The target is a CDGSH-type iron-sulfur domain: MAEETVKITVRPNGPLRVEGAIHLVDADGQEWDLTGKPAVSLCRCGASEKRPFCDGAHNRVGFQCMTSPGNLT

The starting binder is an antibody Fv: VH: QVQLVQSGAEVKKPGSSVKVSCKASGYTSTSYDFSWVRQAPGQGLEWIGGIGSKYGLPNYNAKFQGRVTITVDKSTTTAYMELSSLRSEDTAVYFCAREEVDYYEIGLDVWGQGTTVTVSS VL: DIQMTQSPSSLSASVGDRVTITCKASQSVYDDLAWYQQKPGKAPKFLIYAAKYLYSGVPDRFSGSGSGTDFTLTISSLQPEDFATYFCQQIFSSPYTFGQGTKLEIK

Here is the predicted structure of the unmutated complex.
């Protein structure tokens, strides 16, 4: 059997795009029902009205974050 | 079942303002978003702006910035769009729609019936 | 602003035909692309989200593909009720622009 892996893409000036099956839980261990959702976008800008999910607020607040693996050191 | 019901048709003179309402029913949450989209006769769709229902943070197409105000009344689950300094090219059908942002089903999945605004002398 | 350009602007096809409509973005929108169907005098209906996933209740003869700048909507076997105008919309960057539309006429 092939192992399915989750792909997370860091979008420039935007969210974390998550493709694949995940468990997303809050601090009390309660899980969001992501049944039938093949992908989700998670807020990085802190301004989404639907946190932890992206709602496009990164564009509204002019969020700036360009990063790549070569820039982590 | 979510439904969006808009206010009735408007006939306006140039230079005046119009305020269109969009009442949502079937919602049980304050965590939903509205968008406003217009369609001039025989033309395509144009995104005007949107607003989140929870924190009231509007987002406008710069083309309409300064002429448009989008608000939401949480107590009645009603969104409003007011467009000022009307011109003849503002003649269009104005739609409200729900922005589907829950769990990243991004798109306008529920639409109101549309409100015809006619701007003429 | 990101421009969305659809091709063709209109087409005619017969019931049972396979129809393909394209949408090009002026810059990458990743997979933040939606498709809508609109019949005359009606509000648009949501068809496809994230470029390729069918919205609830949409017949499986509809499919979407593409990412980045080039996207397609396909109807695998055209039905009489598919006579409509189809719009793409990018939801990557405000303003969330639509394509100009593709009018599908059924012979």
């Amino acid at each position: 059997m092939a192992e399915e892996t989750v792909k997370i893409t860091v979008r420039p000036n935007g969210p974390l795009r998550v493709e694949g099956a995940i468990h997303l839980v809050d601090a009390d261990g309660q899980e969001w029902d992501l049944t039938g959702k093949p992908a989700v976008s998670l807020c990085r800008c802190g301004a989404s009205e639907k946190r932890p999910f992206c709602d496009g607020a990164h564009n509204r607040v002019g969020f700036q974050c360009m990063t790549s693996p070569g820039n982590l050191t | 079942q979510v439904q969006l019901v808009q206010s009735g048709a408007e006939v306006k003179k140039p230079g005046s303002s119009v305020k269109v309402s969009c009442k949502a029913s079937g919602y049980t949450s304050t965590s939903y978003d509205f968008s406003w989209v217009r369609q001039a006769p025989g033309q395509g769709l144009e995104w005007i702006g949107g607003i989140g229902s929870k924190y009231g943070l509007p987002n406008y197409n710069a083309k309409f910035q300064g002429r448009v105000t989008i608000t939401v009344d949480k107590s009645t689950t009603t969104a409003y769009m007011e467009l000022s300094s009307l011109r003849s090219e503002d003649t269009a059908v104005y739609f409200c729609a729900r922005e589907e942002v829950d769990y990243y089903e991004i798109g306008l999945d529920v639409w109101g019936q549309g409100t015809t605004v006619t701007v003429s002398s | 602003d990101i421009q969305m350009t659809q091709s063709p602007s209109s087409l005619s096809a017969s019931v049972g035909d396979r129809v393909t409509i394209t949408c090009k973005a002026s810059q990458s929108v990743y997979d933040d692309l939606a498709w809508y169907q609109q019949k005359p005098g009606k509000a648009p209906k949501f068809l496809i989200y994230a470029a390729k996933y069918l919205y609830s209740g949409v017949p499986d003869r509809f499919s979407g593909s593409g990412s980045g700048t080039d996207f397609t909507l396909t109807i695998s076997s055209l039905q009489p009720e598919d006579f409509a105008t189809y719009f793409c919309q990018q939801i990557f960057s405000s303003p969330y622009t639509f394509g100009q539309g593709t009018k599908l006429e059924i012979k």

The target site consists of a strand surface carrying Arg11, Arg17 and Ala39 to Ser41, loops that include Pro12, Lys37, Pro38 and most of Ala47 to Gly56, and a helical stretch from His58 to Val61. It is rich in basic side chains, with acids such as Glu49 and Asp55 among them.

Residues are numbered sequentially along each chain, not by an antibody scheme. All structures and binding effects here are computed, and none is measured. Each trial mutates the best design so far, called the reference, and is compared with it. The first reference is the starting Fv, which has no reliable predicted position on the target.

## Trial 1: VH 55 and VL 31

Q: Is VH Tyr55Ile/VL Asp31Thr bad news for binding?

A: Yes, predicted binding suffers. CDR-H2 loses an aromatic ring and CDR-L1 a negative charge. Neither design docks convincingly, so contacts cannot explain the decline, and the starting Fv remains the reference.

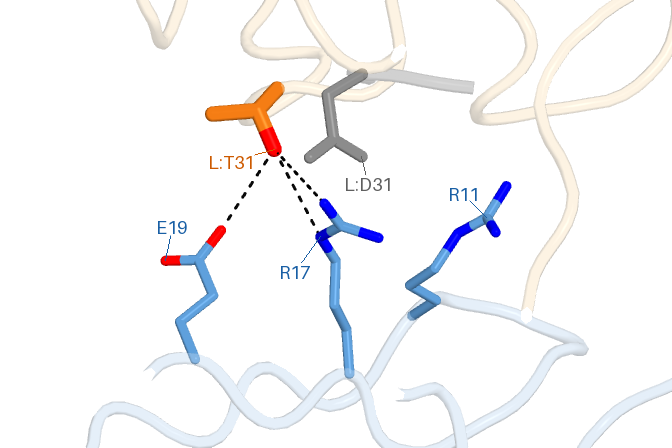
VL Asp31Thr near target Arg11, Arg17 and Glu19, with the old side chain gray, the new one orange and target residues blue. Dashes in these pictures mark polar contacts in a single prediction; some don't hold up in repeat predictions, and the text doesn't count them.

## Trial 2: VH 52 and 56

Q: Is binding preserved, improved or reduced following VH Gly52Asp/Gly56Ser?

A: Roughly preserved, by prediction. Two flexible CDR-H2 glycines gain polar side chains, but the binder's placement stays uncertain and the pair is not kept.

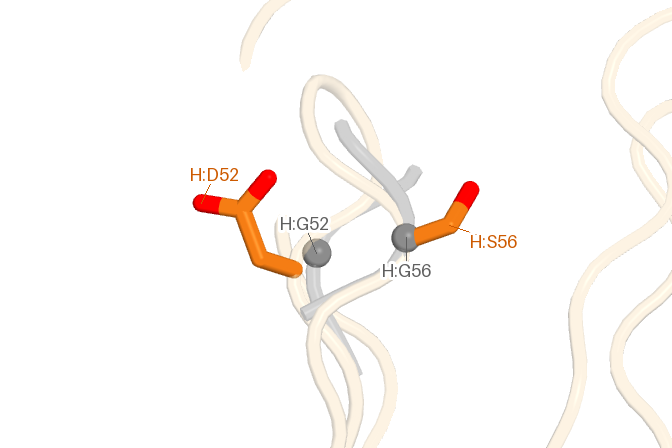
VH Gly52Asp/Gly56Ser, with the old binder laid onto the new pose and no target residue close enough to draw.

## Trial 3: VL 93

Q: How does binding shift, if at all, with VL Ser93Thr?

A: It shows no clear predicted shift. Threonine keeps the hydroxyl and adds a methyl group in CDR-L3, but finds no consistent partner on the target. Serine stays.

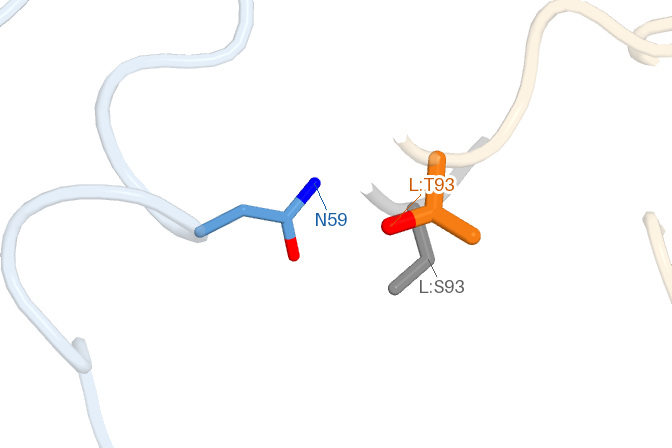
VL Ser93Thr beside target Asn59.

## Trial 4: VH 105

Q: Does VH Glu105Ala spell trouble for binding?

A: No, the prediction is about neutral. CDR-H3 loses an acid, and the alanine makes no lasting target contact. Because the reference has no settled pose, this says little about what glutamate could offer in a formed interface. Glu105 stays.

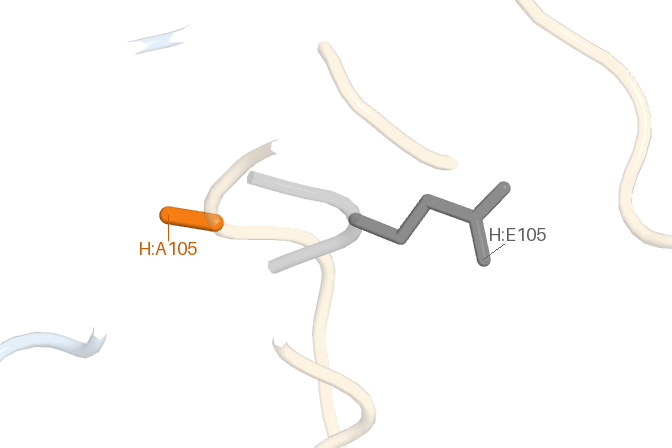
VH Glu105Ala, with the old binder overlaid on the new pose and no target residue within drawing range.

## Trial 5: VL 93 again

Q: Does VL Ser93Glu preserve, improve or reduce binding?

A: It more or less preserves predicted binding. With an extra acid in CDR-L3, the Fv still has no dependable position on this basic site, and the reference stands.

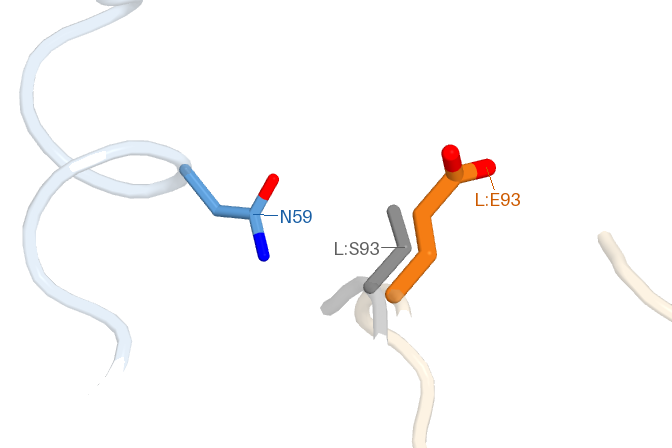
VL Ser93Glu beside target Asn59.

## Trial 6: VH 33 and 104

Q: Can you tell how binding shifts, if at all, with VH Asp33Tyr/Tyr104Phe?

A: Predicted binding shifts sharply upward, and this becomes the reference. A defined pose appears: Tyr33 in CDR-H1 rests against target Arg60, while Phe104 in CDR-H3 lies on target Arg17, Pro38 and Ala39.

Tyrosine offers arginine a broad face to lean on, and phenylalanine may suit the proline and alanine patch because it has no hydroxyl to bury. Both mutations arrive together, so neither can claim the gain alone.

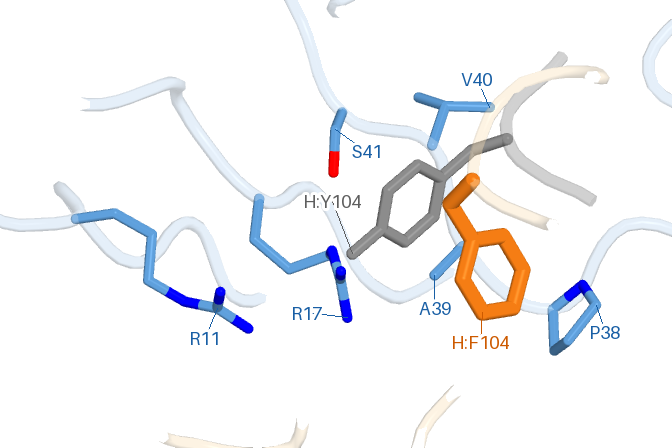
VH Tyr104Phe among target Arg11, Arg17 and Pro38 to Ser41.

## Trial 7: VH 52 and 59

Q: Is VH Gly52Tyr/Asn59Asp bad news for binding?

A: Yes, predicted binding suffers badly, and the pair is dropped. In the reference's CDR-H2, Gly52 grazes target Glu49 and Arg60, and VH Asn59 leans on that same arginine. The variant has no reliable pose. A large ring may not fit where glycine sits, though the new acid could also contribute.

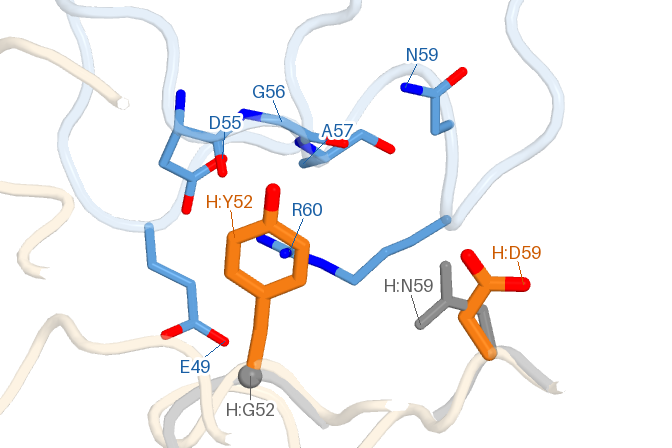
VH Gly52Tyr/Asn59Asp laid onto the earlier pose, near target Glu49, Asp55, Asn59 and Arg60.

## Trial 8: VH 55

Q: Is binding preserved, improved or reduced following VH Tyr55His?

A: Reduced, in the prediction. Both residues pack against target Glu49 and make a backbone hydrogen bond with it, but only tyrosine also hydrogen-bonds to target Arg51. The shorter histidine probably cannot match the reach of the hydroxyl, and Tyr55 stays.

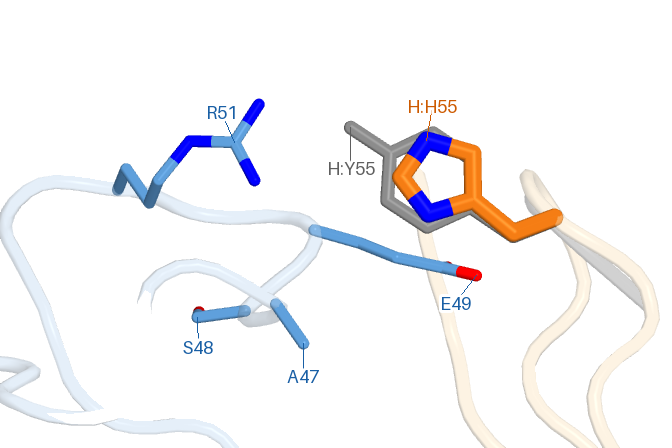
VH Tyr55His beside target Ala47, Ser48, Glu49 and Arg51.

## Trial 9: VH 52 and VL 31

Q: Which way, if any, does binding move with VH Gly52His/VL Asp31Gln?

A: Predicted binding moves steeply downward, and the reference holds. VL Asp31 forms salt bridges with target Arg11 and Arg17, which neutral glutamine cannot reproduce. Histidine adds bulk where VH Gly52 skims target Glu49 and Arg60. Either change might explain why the pose becomes uncertain.

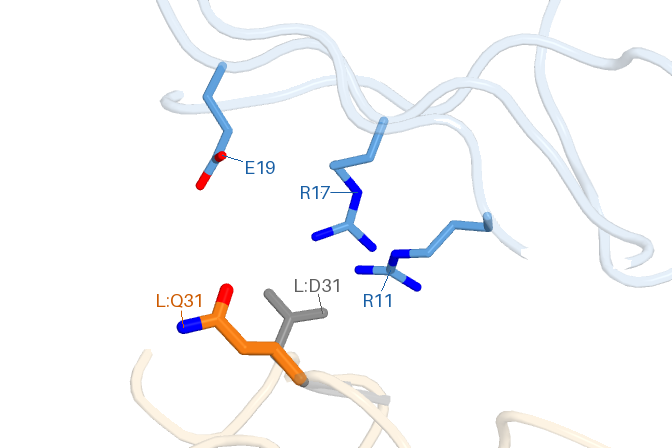
VL Asp31Gln laid onto the earlier pose, near target Arg11, Arg17 and Glu19.

## Trial 10: VH 54

Q: Does VH Lys54His hurt binding?

A: Yes, predicted binding falls a long way. Lys54 in CDR-H2 lies against target Glu49 and makes a backbone hydrogen bond to it, whereas the histidine variant has no trustworthy placement. A flexible, positive chain plausibly suits this acidic neighbor better than a mostly neutral ring. Lysine stays.

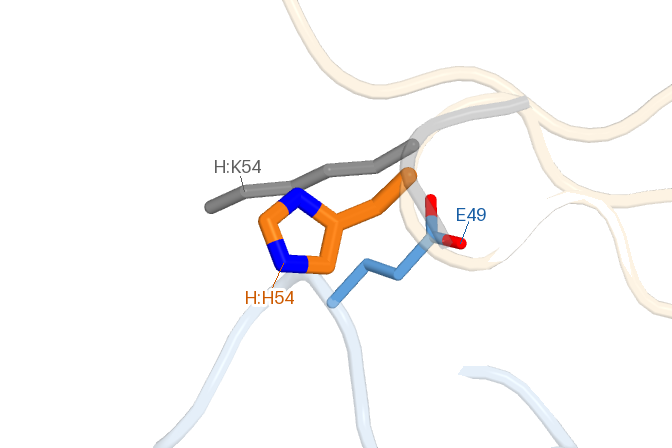
VH Lys54His beside target Glu49.

## Trial 11: VL 30 and 92

Q: Does VL Tyr30Arg/Phe92His leave binding preserved, improved or reduced?

A: Greatly reduced, as modelled, so neither mutation is kept. Tyr30 in CDR-L1 covers target Arg11 and Pro12. Phe92 in CDR-L3 also meets Pro12 and makes a backbone hydrogen bond to target Asn59. The variant loses its defined pose, perhaps because more polar residues cover proline poorly, or because the new arginine repels target Arg11.

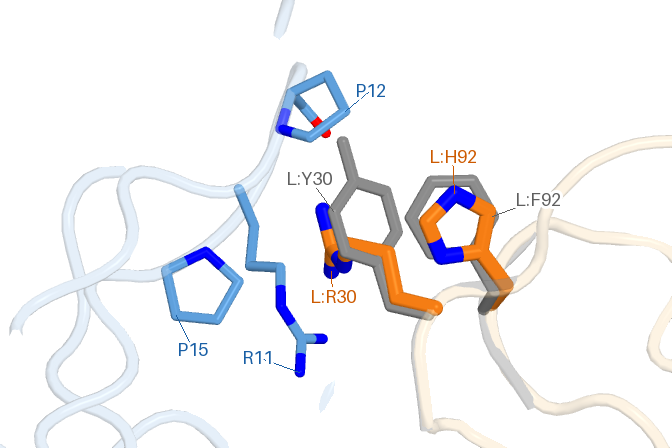
VL Tyr30Arg/Phe92His laid onto the earlier pose, near target Arg11, Pro12 and Pro15.

## Trial 12: VL 92

Q: How does binding shift, if at all, with VL Phe92Lys?

A: It shifts far downward in the prediction, and Phe92 stays. This single mutation is enough to unsettle the pose. Target Pro12 likely favors a nonpolar ring beside it, while lysine brings a positive charge to an already basic region.

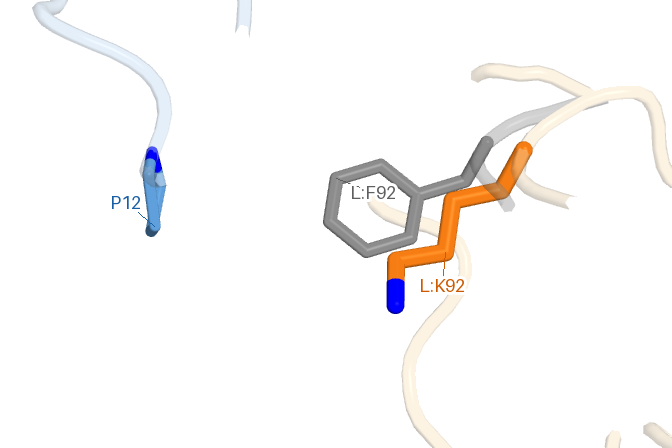
VL Phe92Lys beside target Pro12.

## Trial 13: VH 53 and VL 30

Q: Is VH Ser53Asp/VL Tyr30Val bad news for binding?

A: Yes, predicted binding drops heavily, and the pair is discarded. Ser53 in CDR-H2 just brushes target Glu49, so aspartate could set two acids side by side. Valine lacks the broad ring that VL Tyr30 lays over target Arg11 and Pro12. The variant cannot be placed reliably, and the two possible causes remain entangled.

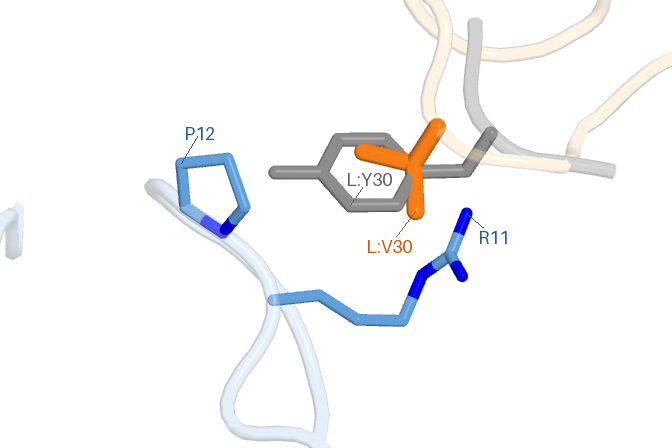
VL Tyr30Val beside target Arg11 and Pro12.

## Trial 14: VH 57 and VL 32

Q: Is binding preserved, improved or reduced following VH Leu57Lys/VL Asp32Gln?

A: Strongly reduced, by computation, leaving the reference unchanged. Like its CDR-L1 neighbor, Asp32 forms salt bridges with target Arg11 and Arg17, and glutamine removes its charge. Leu57 in CDR-H2 lightly touches target Arg60 and Val61, where lysine could meet repulsion. Either may account for the loss of a clear pose.

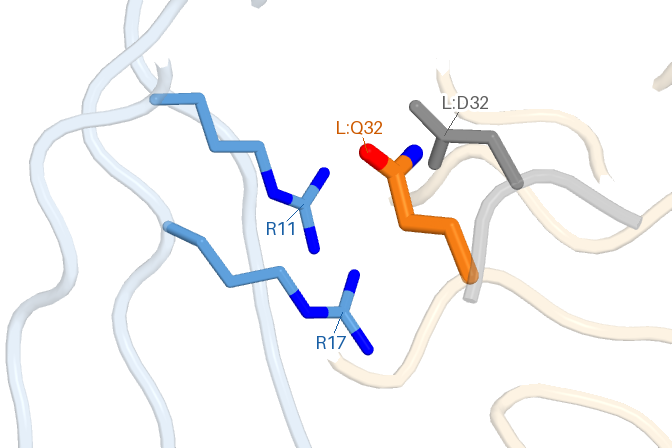
VL Asp32Gln beside target Arg11 and Arg17.

## Trial 15: VH 102

Q: Can you say how binding shifts, if at all, with VH Asp102Leu?

A: Predicted binding shifts upward, making this the new reference. Asp102 in CDR-H3 forms a salt bridge with target Lys37, while leucine has no persistent target contact. The contacts do not explain the gain, but the result cautions against assuming that every salt bridge is essential.

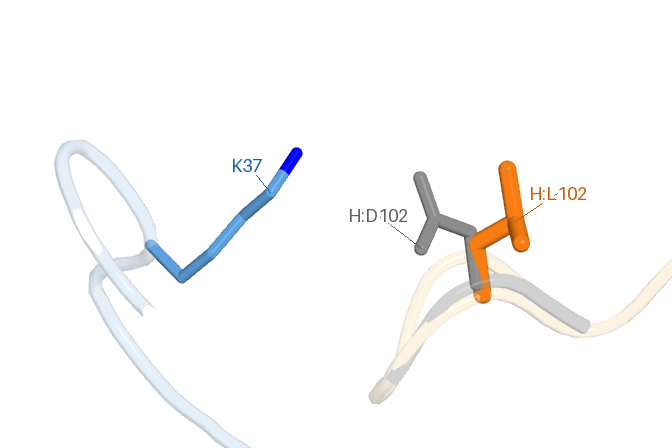
VH Asp102Leu near target Lys37.

## Trial 16: VH 101

Q: Does VH Val101Asp spell trouble for binding?

A: Yes, predicted binding suffers severely. Val101 in CDR-H3 makes a backbone hydrogen bond to target Lys50 and rests on target Asp55. Aspartate trades both for a salt bridge with target Lys37, and VH Phe104 loses its contact with target Pro38. Repulsion from Asp55 may be displacing the loop. The mutation is not kept.

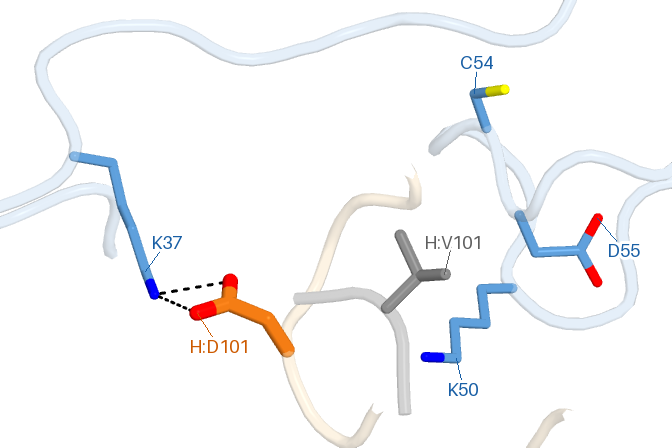
VH Val101Asp among target Lys37, Lys50, Cys54 and Asp55.

## Trial 17: VH 101 and 106

Q: Does VH Val101Thr/Ile106Arg preserve, improve or reduce binding?

A: It improves predicted binding, and both CDR-H3 mutations join the reference. Threonine, uncharged and shaped like valine, retains the contacts with target Lys50 and Asp55. Arg106 just reaches target Gly56, whereas isoleucine has no steady partner, and VH Phe104 gains packing against target Val40. The loop may be seated better, though neither mutation is tested alone.

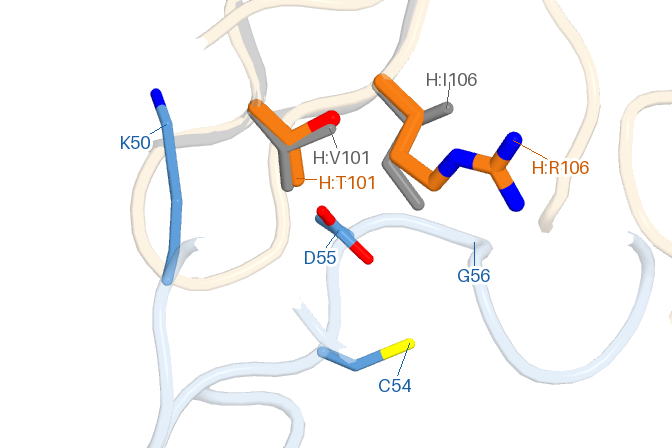
VH Val101Thr/Ile106Arg near target Lys50, Cys54, Asp55 and Gly56.

## Trial 18: VH 55 and VL 53

Q: Which way, if any, does binding move with VH Tyr55Ile/VL Tyr53Phe?

A: Predicted binding moves downward, and the reference stands. Isoleucine keeps the contacts with target Glu49 but loses the hydrogen bond to target Arg51. In CDR-L2, either ring at position 53 lies against target Pro38. The parallel with VH Tyr55His suggests that the missing bond matters, although a cost from the VL mutation cannot be excluded.

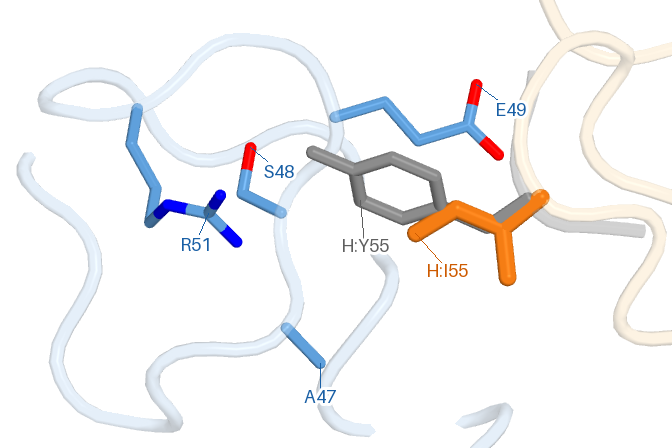
VH Tyr55Ile beside target Ala47, Ser48, Glu49 and Arg51.

## What the predictions favor

The best design overall comes from trial 17: VH: QVQLVQSGAEVKKPGSSVKVSCKASGYTSTSYYFSWVRQAPGQGLEWIGGIGSKYGLPNYNAKFQGRVTITVDKSTTTAYMELSSLRSEDTAVYFCAREETLYFERGLDVWGQGTTVTVSS VL: DIQMTQSPSSLSASVGDRVTITCKASQSVYDDLAWYQQKPGKAPKFLIYAAKYLYSGVPDRFSGSGSGTDFTLTISSLQPEDFATYFCQQIFSSPYTFGQGTKLEIK

It carries VH Asp33Tyr/Val101Thr/Asp102Leu/Tyr104Phe/Ile106Arg with VL unchanged. Its interface is modelled with confidence, and its predicted binding is far better than that of the starting Fv.

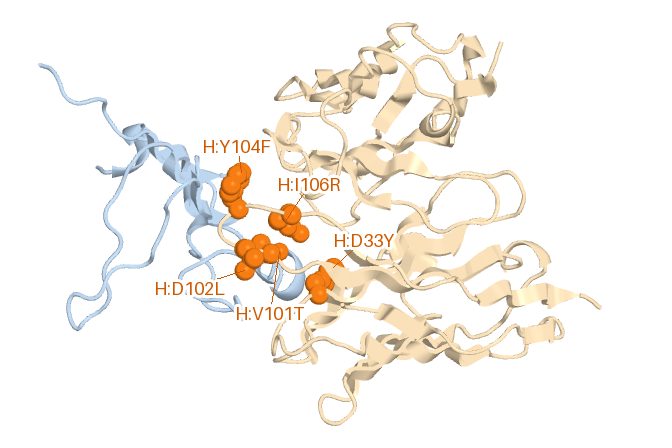
The final complex, with the target pale blue, the binder pale orange and side chains that differ from the start as orange spheres.

On the target's strand surface, the predictions favor acids flanked by rings: VL Asp31 and Asp32 for target Arg11 and Arg17, and VL Tyr30 and Phe92 around target Pro12. Of these four, only Phe92 is tested alone. They also favor the aromatic pair VH Tyr33 and Phe104, which meet target Arg60 and the Pro38 to Val40 patch respectively.

In CDR-H3, position 101 appears to suit a small, uncharged, branched residue beside target Asp55, and position 102 needs no acid. The final model also has the untested VH Tyr103 nestled among target Leu34, Lys37, Val40 and Phe53, with a backbone-to-backbone bond to Ser41, and VH Glu105 forming a salt bridge with target Lys37. In CDR-H2, the preference is for Lys54 against target Glu49 and Tyr55 reaching target Arg51.

The predictions argue against an acid at VH 101, lysine at VL 92, and histidine at VH 54 or 55. Less directly, since the evidence comes from paired mutations, they discourage bulky rings at VH 52, neutralizing the CDR-L1 acids and removing the ring at VL 30.